Substitutions in a minibinder against a DUF4440 domain-containing protein

The target is a DUF4440 domain-containing protein.

Target sequence: MNSQDAEIVDEITRNYREQCDAVVGADVDALRGLLAENFTLTHMTGYLQPNAEWLDDIASGQMTYHSIRNVDISTDVRGDDVTLTARSHTHATIWGATGTWPLQLHITYAHTPTGWVAARIVASTW

Starting minibinder sequence: LLEVKYPQGTIKARVRPNPEDPDTLKAYLPYHDKNGEPGAGSATVSKDATDEEIVDAVVEYIAENQ

The predicted pose of the binder on its target:
């Protein structure tokens, strides 16, 4: 892995960890700065949730993240195809259901003039 | 968000047009199975379904995934 790829890996890994901190802290402003404007989250249900709705659900408490324990974080930097996959035990209350979810996130990153931001997350179980 | 009561608890379902079929809706929901394990899924209903019909479909979905 060359030094440019290592810098990208460091940056997107930092972005992901800041996302974790932001959702646990319900810090919608911090989270917004880590996401592309057209960001989407596809839930394990198959629901494709737009940026603004996810932030509103966090702000209103419809999605509350209590804690995130990451057990694996991997990255794939392949030309313009920059992704991060995280596996965690996420303790959350989601639309009334409280549980610890074995959550896998596949995050696609986009490069912007201000840096790398998450453009898409696809959630599944692991 | 539509409130749904079922034997293992109470959840809310997010109801939206079905992207694969404009004549139907999807109700997206978390749930707990009979063993207390977390699950997630969706139920498909007619676009003309009442809230009561949507709730019934969600409860049936959860029961089928026990």
């Amino acid at each position: 892995m060359n030094s440019q790829d290592a810098e990208i890996v460091d940056e997107i890994t930092r972005n992901y960890r800041e996302q974790c901190d932001a959702v646990v802290g319900a810090d919608v402003d911090a989270l917004r700065g880590l996401l592309a404007e057209n960001f989407t989250l596809t839930h394990m249900t198959g629901y494709l949730q737009p940026n603004a709705e996810w932030l509103d659900d966090i702000a209103s408490g419809q999605m509350t993240y209590h804690s995130i324990r990451n057990v694996d974080i991997s990255t794939d930097v392949r030309g313009d195809d920059v992704t991060l996959t995280a596996r965690s035990h996420t303790h959350a209350t989601i639309w009334g259901a409280t549980g610890t979810w074995p959550l896998q996130l596949h995050i696609t990153y986009a490069h912007t003039p201000t840096g790398w931001v998450a453009a898409r997350i696809v959630a599944s179980t692991w | 968000l539509l409130e749904v009561k079922y034997p293992q608890g109470t959840i809310k379902a997010r109801v939206r047009p079905n992207p694969e079929d404009p004549d139907t809706l999807k109700a997206y929901l978390p749930y707990h199975d009979k063993n207390g394990e977390p699950g997630a899924g969706s139920a498909t209903v007619s676009k003309d379904a009442t809230d009561e019909e949507i709730v019934d479909a969600v409860v049936e979905y959860i029961a089928e995934n026990q």

Every structure and binding outcome described here is predicted by computation, not measured.

In the starting design, which is the first baseline, binder R14 lies against target Y47, E53 and W95 and forms salt bridges with E53 and D57. Is the R14M variant predicted to bind more tightly than the baseline? No, far less tightly. It cannot be placed on the target with confidence, perhaps because methionine, though long and flexible, has no charge to pair with the two acidic residues.

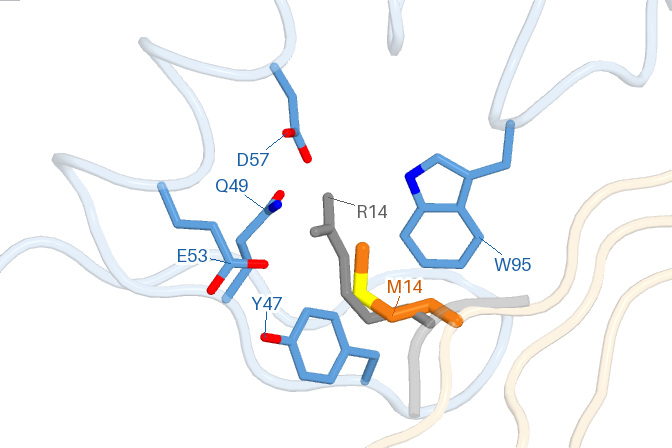
Binder R14M with target Y47, E53, D57 and W95, showing the old side chain in gray, the new one in orange and target residues in blue. Dashes in these pictures mark polar contacts in a single prediction; the discussion ignores those that don't recur across predictions.

Binder R16, on the same second strand, rests on target Y47, hydrogen-bonds to it and forms a salt bridge with E53. True or false: R16Y is expected to favor binding. False; it is predicted to disfavor binding strongly. No reliable bound arrangement emerges. A rigid, neutral tyrosine probably cannot engage Y47 and E53 together as arginine does.

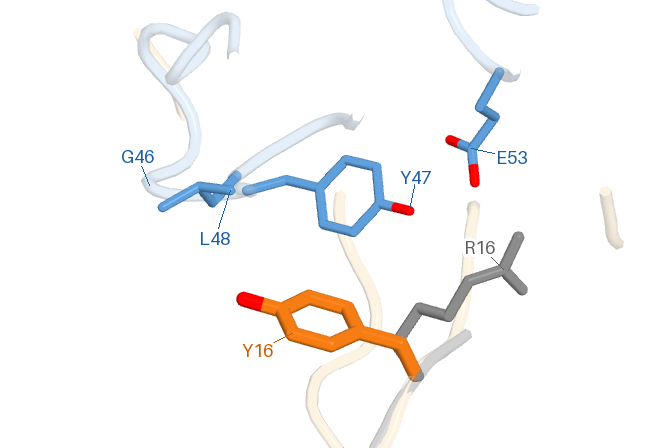
Binder R16Y, overlaid on the baseline pose, with target G46, Y47, L48 and E53.

Binder I11, also on the second strand, sits against target A97. Is I11L a gain-of-affinity substitution in the model? No, it reduces predicted affinity. Leucine loses A97 and only grazes target W95. The two side chains are similar in size and hydrophobicity, so shape seems to matter: isoleucine branches closer to the backbone, a feature that also suits strands.

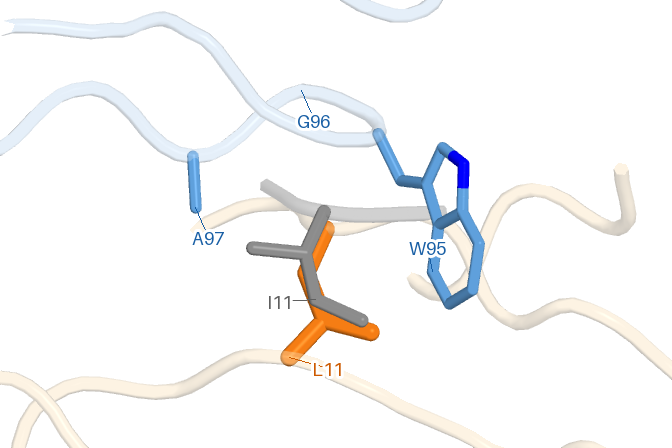
Binder I11L with target W95, G96 and A97.

Binder L1, in the loop that begins the chain, touches target Q62 and W95. Is the L1M variant predicted to hold on to the target more tightly? Seemingly yes, and it becomes the baseline. Methionine keeps the W95 contact but not the one with Q62, so the contacts alone do not explain the gain. Its flexible, sulfur-containing side chain may fit the tryptophan ring better.

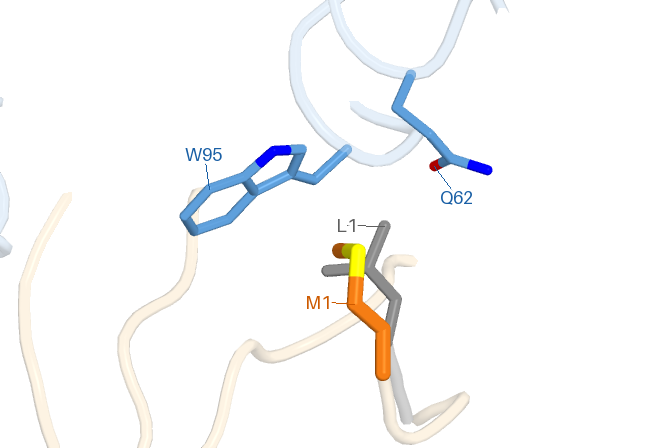
Binder L1M with target Q62 and W95.

I11K puts lysine in place of the binder isoleucine that meets target A97. Does this variant bind more tightly than the new baseline in the model? No, predicted binding is much weaker. Its position on the target is uncertain. A charged side chain is probably a poor partner for the small nonpolar surface of alanine.

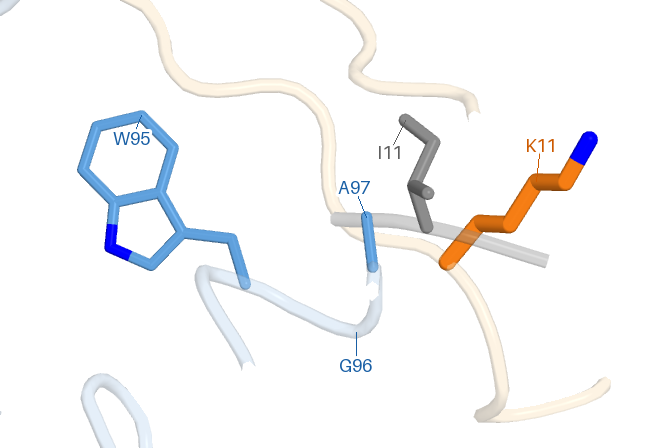
Binder I11K, overlaid on the baseline pose, with target W95, G96 and A97.

R16K exchanges one positive residue for another where the binder engages target Y47 and E53. True or false: relative to the baseline, R16K is predicted to favor binding. False; modelled binding falls sharply. Lysine keeps the salt bridge and still leans on Y47, but the hydrogen bond to Y47 is gone. Charge alone appears insufficient, and arginine's broad guanidinium group may be needed to bond with both partners.

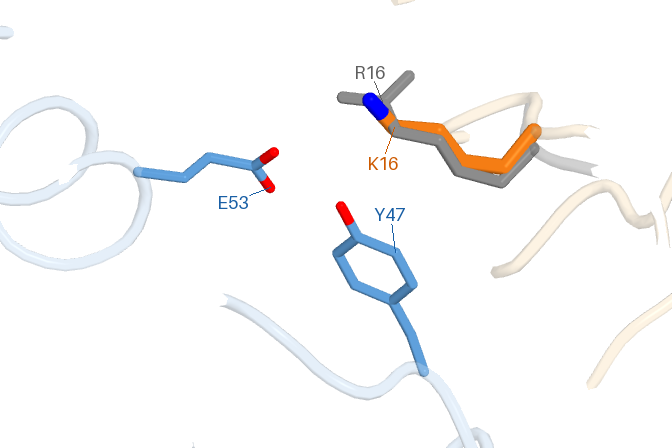
Binder R16K with target Y47 and E53.

Binder M1 lies against target W95. Is M1E predicted to be a gain-of-affinity substitution? No, it greatly reduces computed affinity. The model yields no trustworthy complex. Leucine and methionine both offer the tryptophan a nonpolar surface, whereas glutamate brings a charge that is probably costly to shield from water.

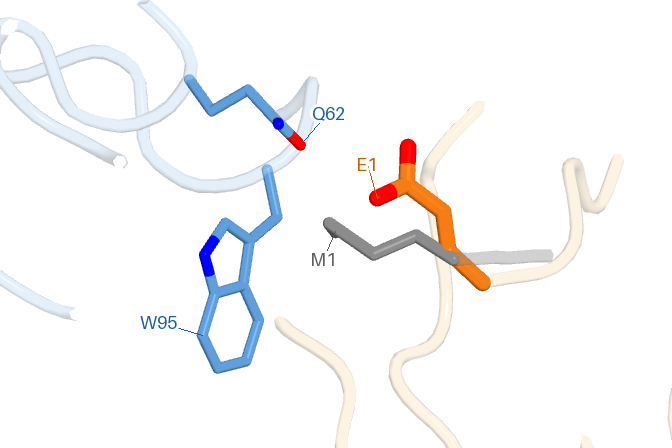
Binder M1E with target Q62 and W95.

R14I replaces the binder arginine that touches target Y47 and W95 and pairs with E53 and D57. Does the modelled variant hold on more tightly? Seemingly not; its predicted grip loosens greatly. Isoleucine still touches both aromatic residues but forms neither salt bridge, which suggests that nonpolar contact cannot make up for charge pairing here.

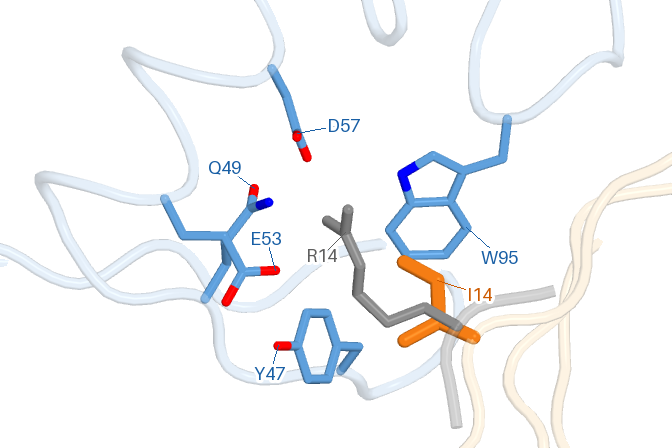
Binder R14I with target Y47, E53, D57 and W95.

Binder G41, on the fourth strand, only brushes target T45. Is the G41L variant expected to bind more tightly than the baseline? No, much less tightly. Leucine makes fuller contact with T45, but elsewhere binder H32 stops resting against target T98. The added bulk may shift the binder enough to spoil its fit farther away.

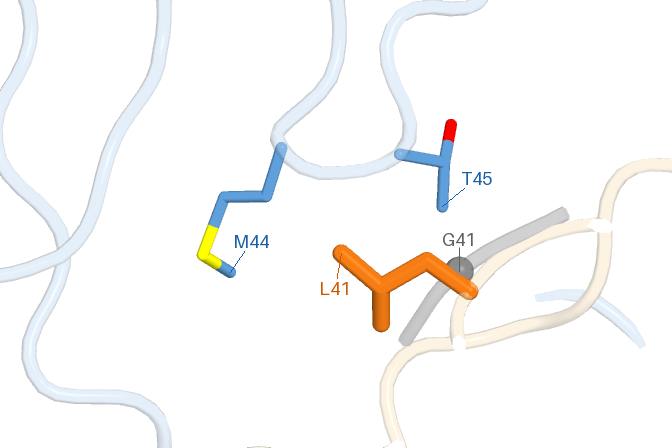
Binder G41L with target M44 and T45.

Binder K12, on the second strand, lies along target W95, and their backbones share a hydrogen bond. True or false: K12E would favor binding in the model. False; it is predicted to disfavor binding. The backbone bond survives, but the packing against W95 is lost, as is that of binder R14 against target E53 and binder H32 against target T98. The shorter, negative glutamate probably covers the ring less well than lysine's long hydrocarbon stem.

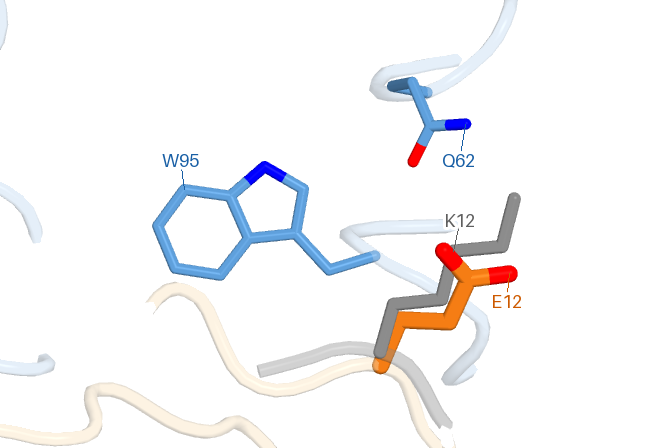
Binder K12E with target Q62 and W95.

R14H places a polar ring where the binder's arginine meets target Y47, W95, E53 and D57. Is it a gain-of-affinity substitution by prediction? No, computed affinity drops steeply. Histidine keeps both aromatic contacts and hydrogen-bonds to E53, yet neither salt bridge remains. Being shorter and usually neutral, it seems unable to serve both acidic residues.

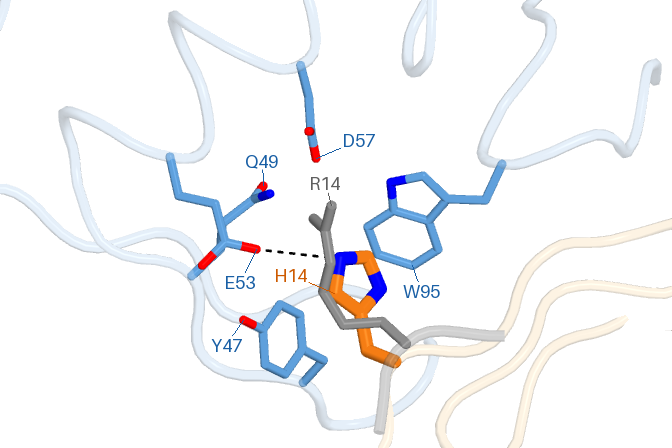
Binder R14H with target Y47, E53, D57 and W95.

R16P introduces proline at the binder position that bonds with target Y47 and E53. Is this variant predicted to hold the target more tightly? Seemingly not; its modelled grip is far looser. No dependable binding mode is found. Proline cannot reproduce arginine's side-chain bonds, and its constrained backbone may also distort the strand.

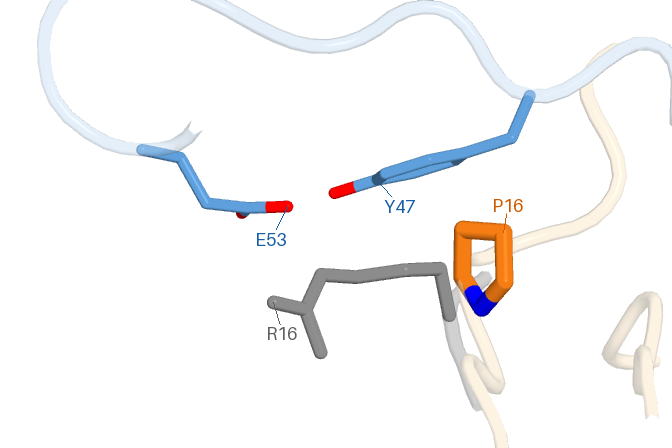
Binder R16P, overlaid on the baseline pose, with target Y47 and E53.

R16L puts a hydrophobic side chain at the same binder site, beside target Y47 and E53. Is the R16L variant computed to bind more tightly than the baseline? No, far less tightly. The modelled complex is too uncertain to read contacts from. Leucine could in principle lie against a tyrosine, but it offers neither the hydrogen bond nor the charge, which probably accounts for the loss.

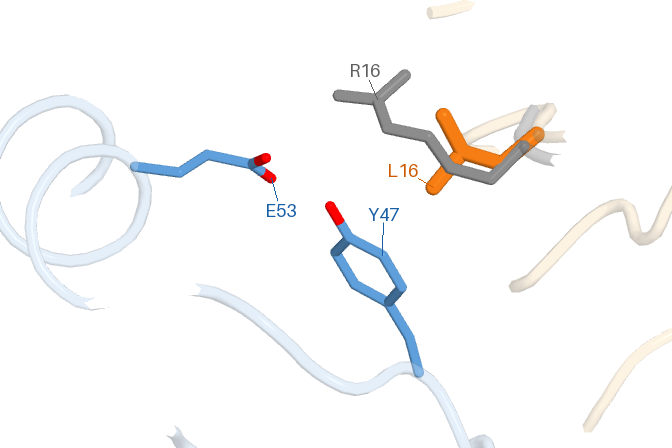
Binder R16L with target Y47 and E53.

G41K adds a long, charged side chain where the binder's glycine skims target T45. True or false: G41K is expected to favor binding. False; it strongly disfavors predicted binding. Lysine settles against T45, but binder Y28 loses its contact with that residue, and binder I11 and H32 both lose target A97. Since leucine and lysine both disturb other contacts, size is a likelier cause than charge.

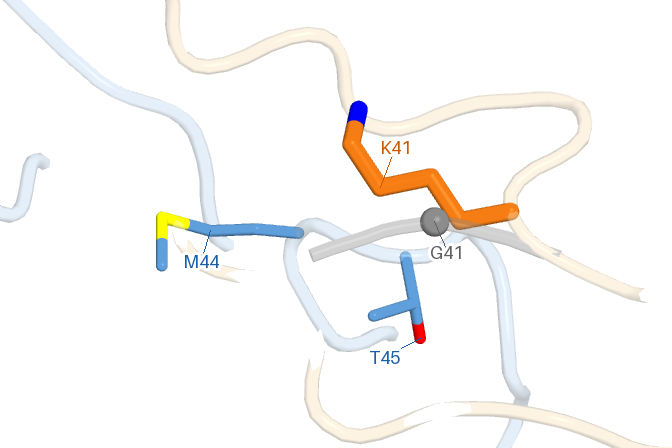
Binder G41K with target M44 and T45.

I11L comes up again, now in a binder carrying M1, and once more replaces the isoleucine that touches target A97. Is it a predicted gain-of-affinity substitution in this setting? No, it reduces modelled affinity. As before, leucine trades A97 for a glancing touch on target W95, so the preference for isoleucine appears to hold with either L1 or M1 in the binder.

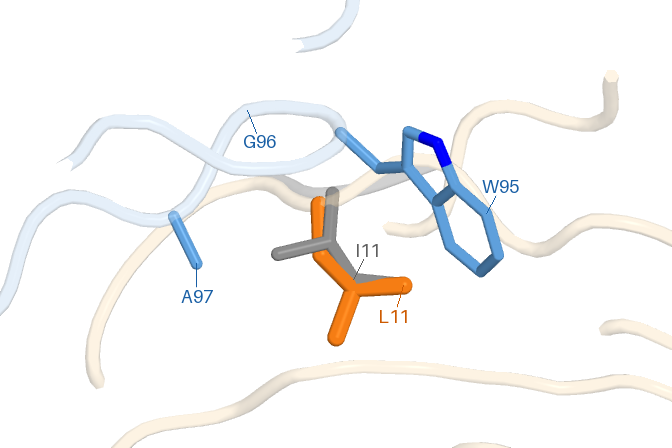
Binder I11L with target W95, G96 and A97.

Binder L29, on the third strand, makes only marginal contact with target T45 and W95. Does the L29A variant hold on more tightly in the model? Seemingly not; its predicted grip stays similar, and the baseline keeps leucine. Alanine still brushes T45 but no longer reaches W95, suggesting that leucine's extra atoms contribute little to the interface.

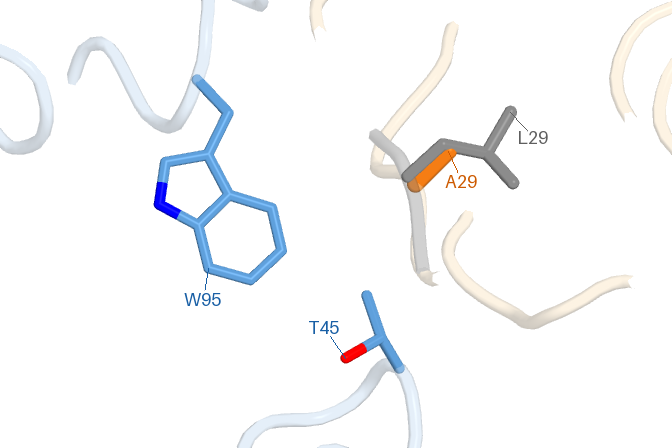
Binder L29A with target T45 and W95.

L29R puts arginine at that same binder position, at the fringe of target T45 and W95. Is this variant predicted to bind more tightly than the baseline? No, far less tightly. The model cannot settle on a convincing placement. A site that accepts a smaller residue need not accept a larger, charged one, which may crowd the interface or disturb the binder's own fold.

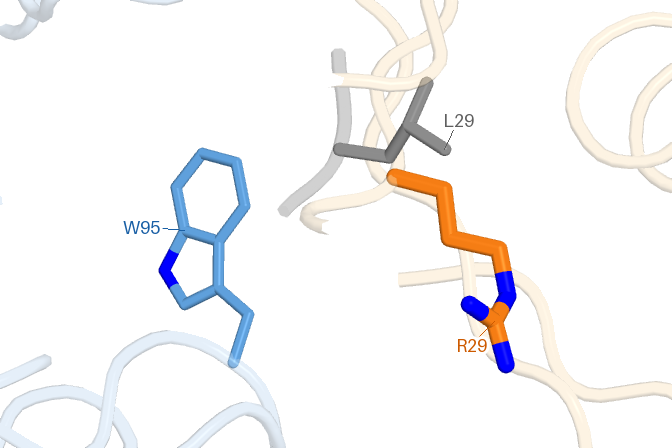
Binder L29R, overlaid on the baseline pose, with target W95.

K12F swaps in an aromatic ring for the binder lysine that lies along target W95 and bonds to its backbone. True or false: K12F is predicted to favor binding. True, and it joins L1M in the baseline. Phenylalanine keeps both the backbone hydrogen bond and the packing against W95. With the partners unchanged the cause is uncertain, but a flat nonpolar ring plausibly matches tryptophan better than a flexible lysine does.

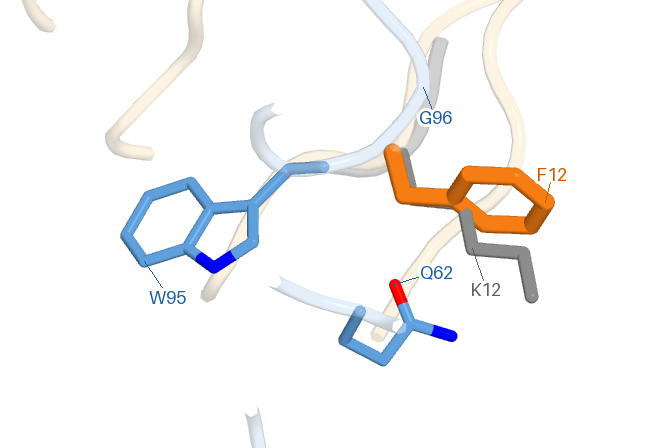
Binder K12F with target Q62, W95 and G96.

Binder P30, on the third strand, contacts target W95, A97 and W101. Is P30Y a gain-of-affinity substitution in the model? Yes, predicted affinity improves, and the substitution is kept. Tyrosine retains W95 and W101, adds target H43, M44, T45 and I94, and hydrogen-bonds to H43. It gives up A97, and binder A40 loses target T45. The larger side chain seems to fill space that proline leaves open, outweighing those losses.

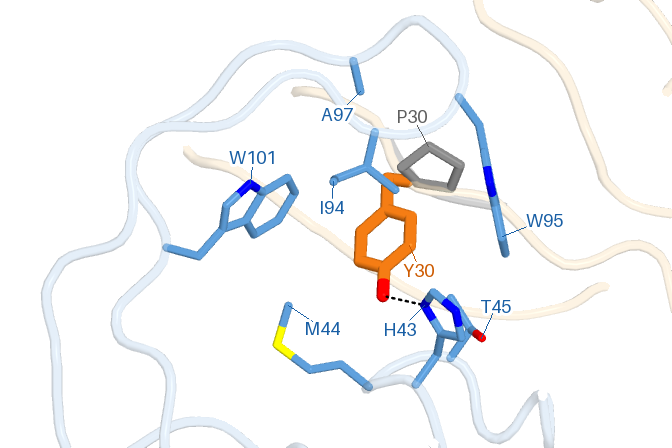
Binder P30Y with target H43, M44, T45, I94, W95, A97 and W101.

The best design overall carries L1M, K12F and P30Y, and is predicted to bind far better than the starting design, with a confidently modelled interface.

Final minibinder sequence: MLEVKYPQGTIFARVRPNPEDPDTLKAYLYYHDKNGEPGAGSATVSKDATDEEIVDAVVEYIAENQ

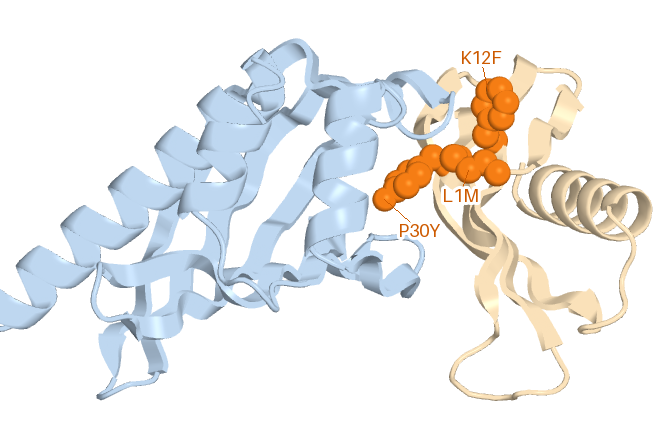
The whole final complex, with the target in pale blue, the binder in pale orange and the side chains that differ from the start as orange spheres.

The predictions favor a binder that serves two kinds of surface on this target. For the patch formed by target Y47, E53 and D57, they favor arginine at binder positions 14 and 16, where it combines salt bridges with aromatic contact and, at 16, a hydrogen bond to Y47. Around target W95 and A97, they favor nonpolar side chains of suitable shape: methionine at binder position 1, isoleucine at 11 and phenylalanine at 12, whose backbone also bonds to W95. At binder position 30 they favor tyrosine, whose ring and hydroxyl suit the surface spanning target H43, I94 and W101.

The rest of the final interface comes from binder Y28 on target T45, G46 and Y47, binder H32 on target T98, binder P38 on target W101 and binder A40 on target M44. No variant changes these positions, so their preferences are unknown.

The predictions argue against replacing either arginine, even with lysine at 16, and against glutamate at binder positions 1 or 12, leucine or lysine at 11, and arginine at 29, although alanine is tolerated there. At binder position 41 they favor keeping glycine, since both larger residues tried gain a local contact while costing contact elsewhere.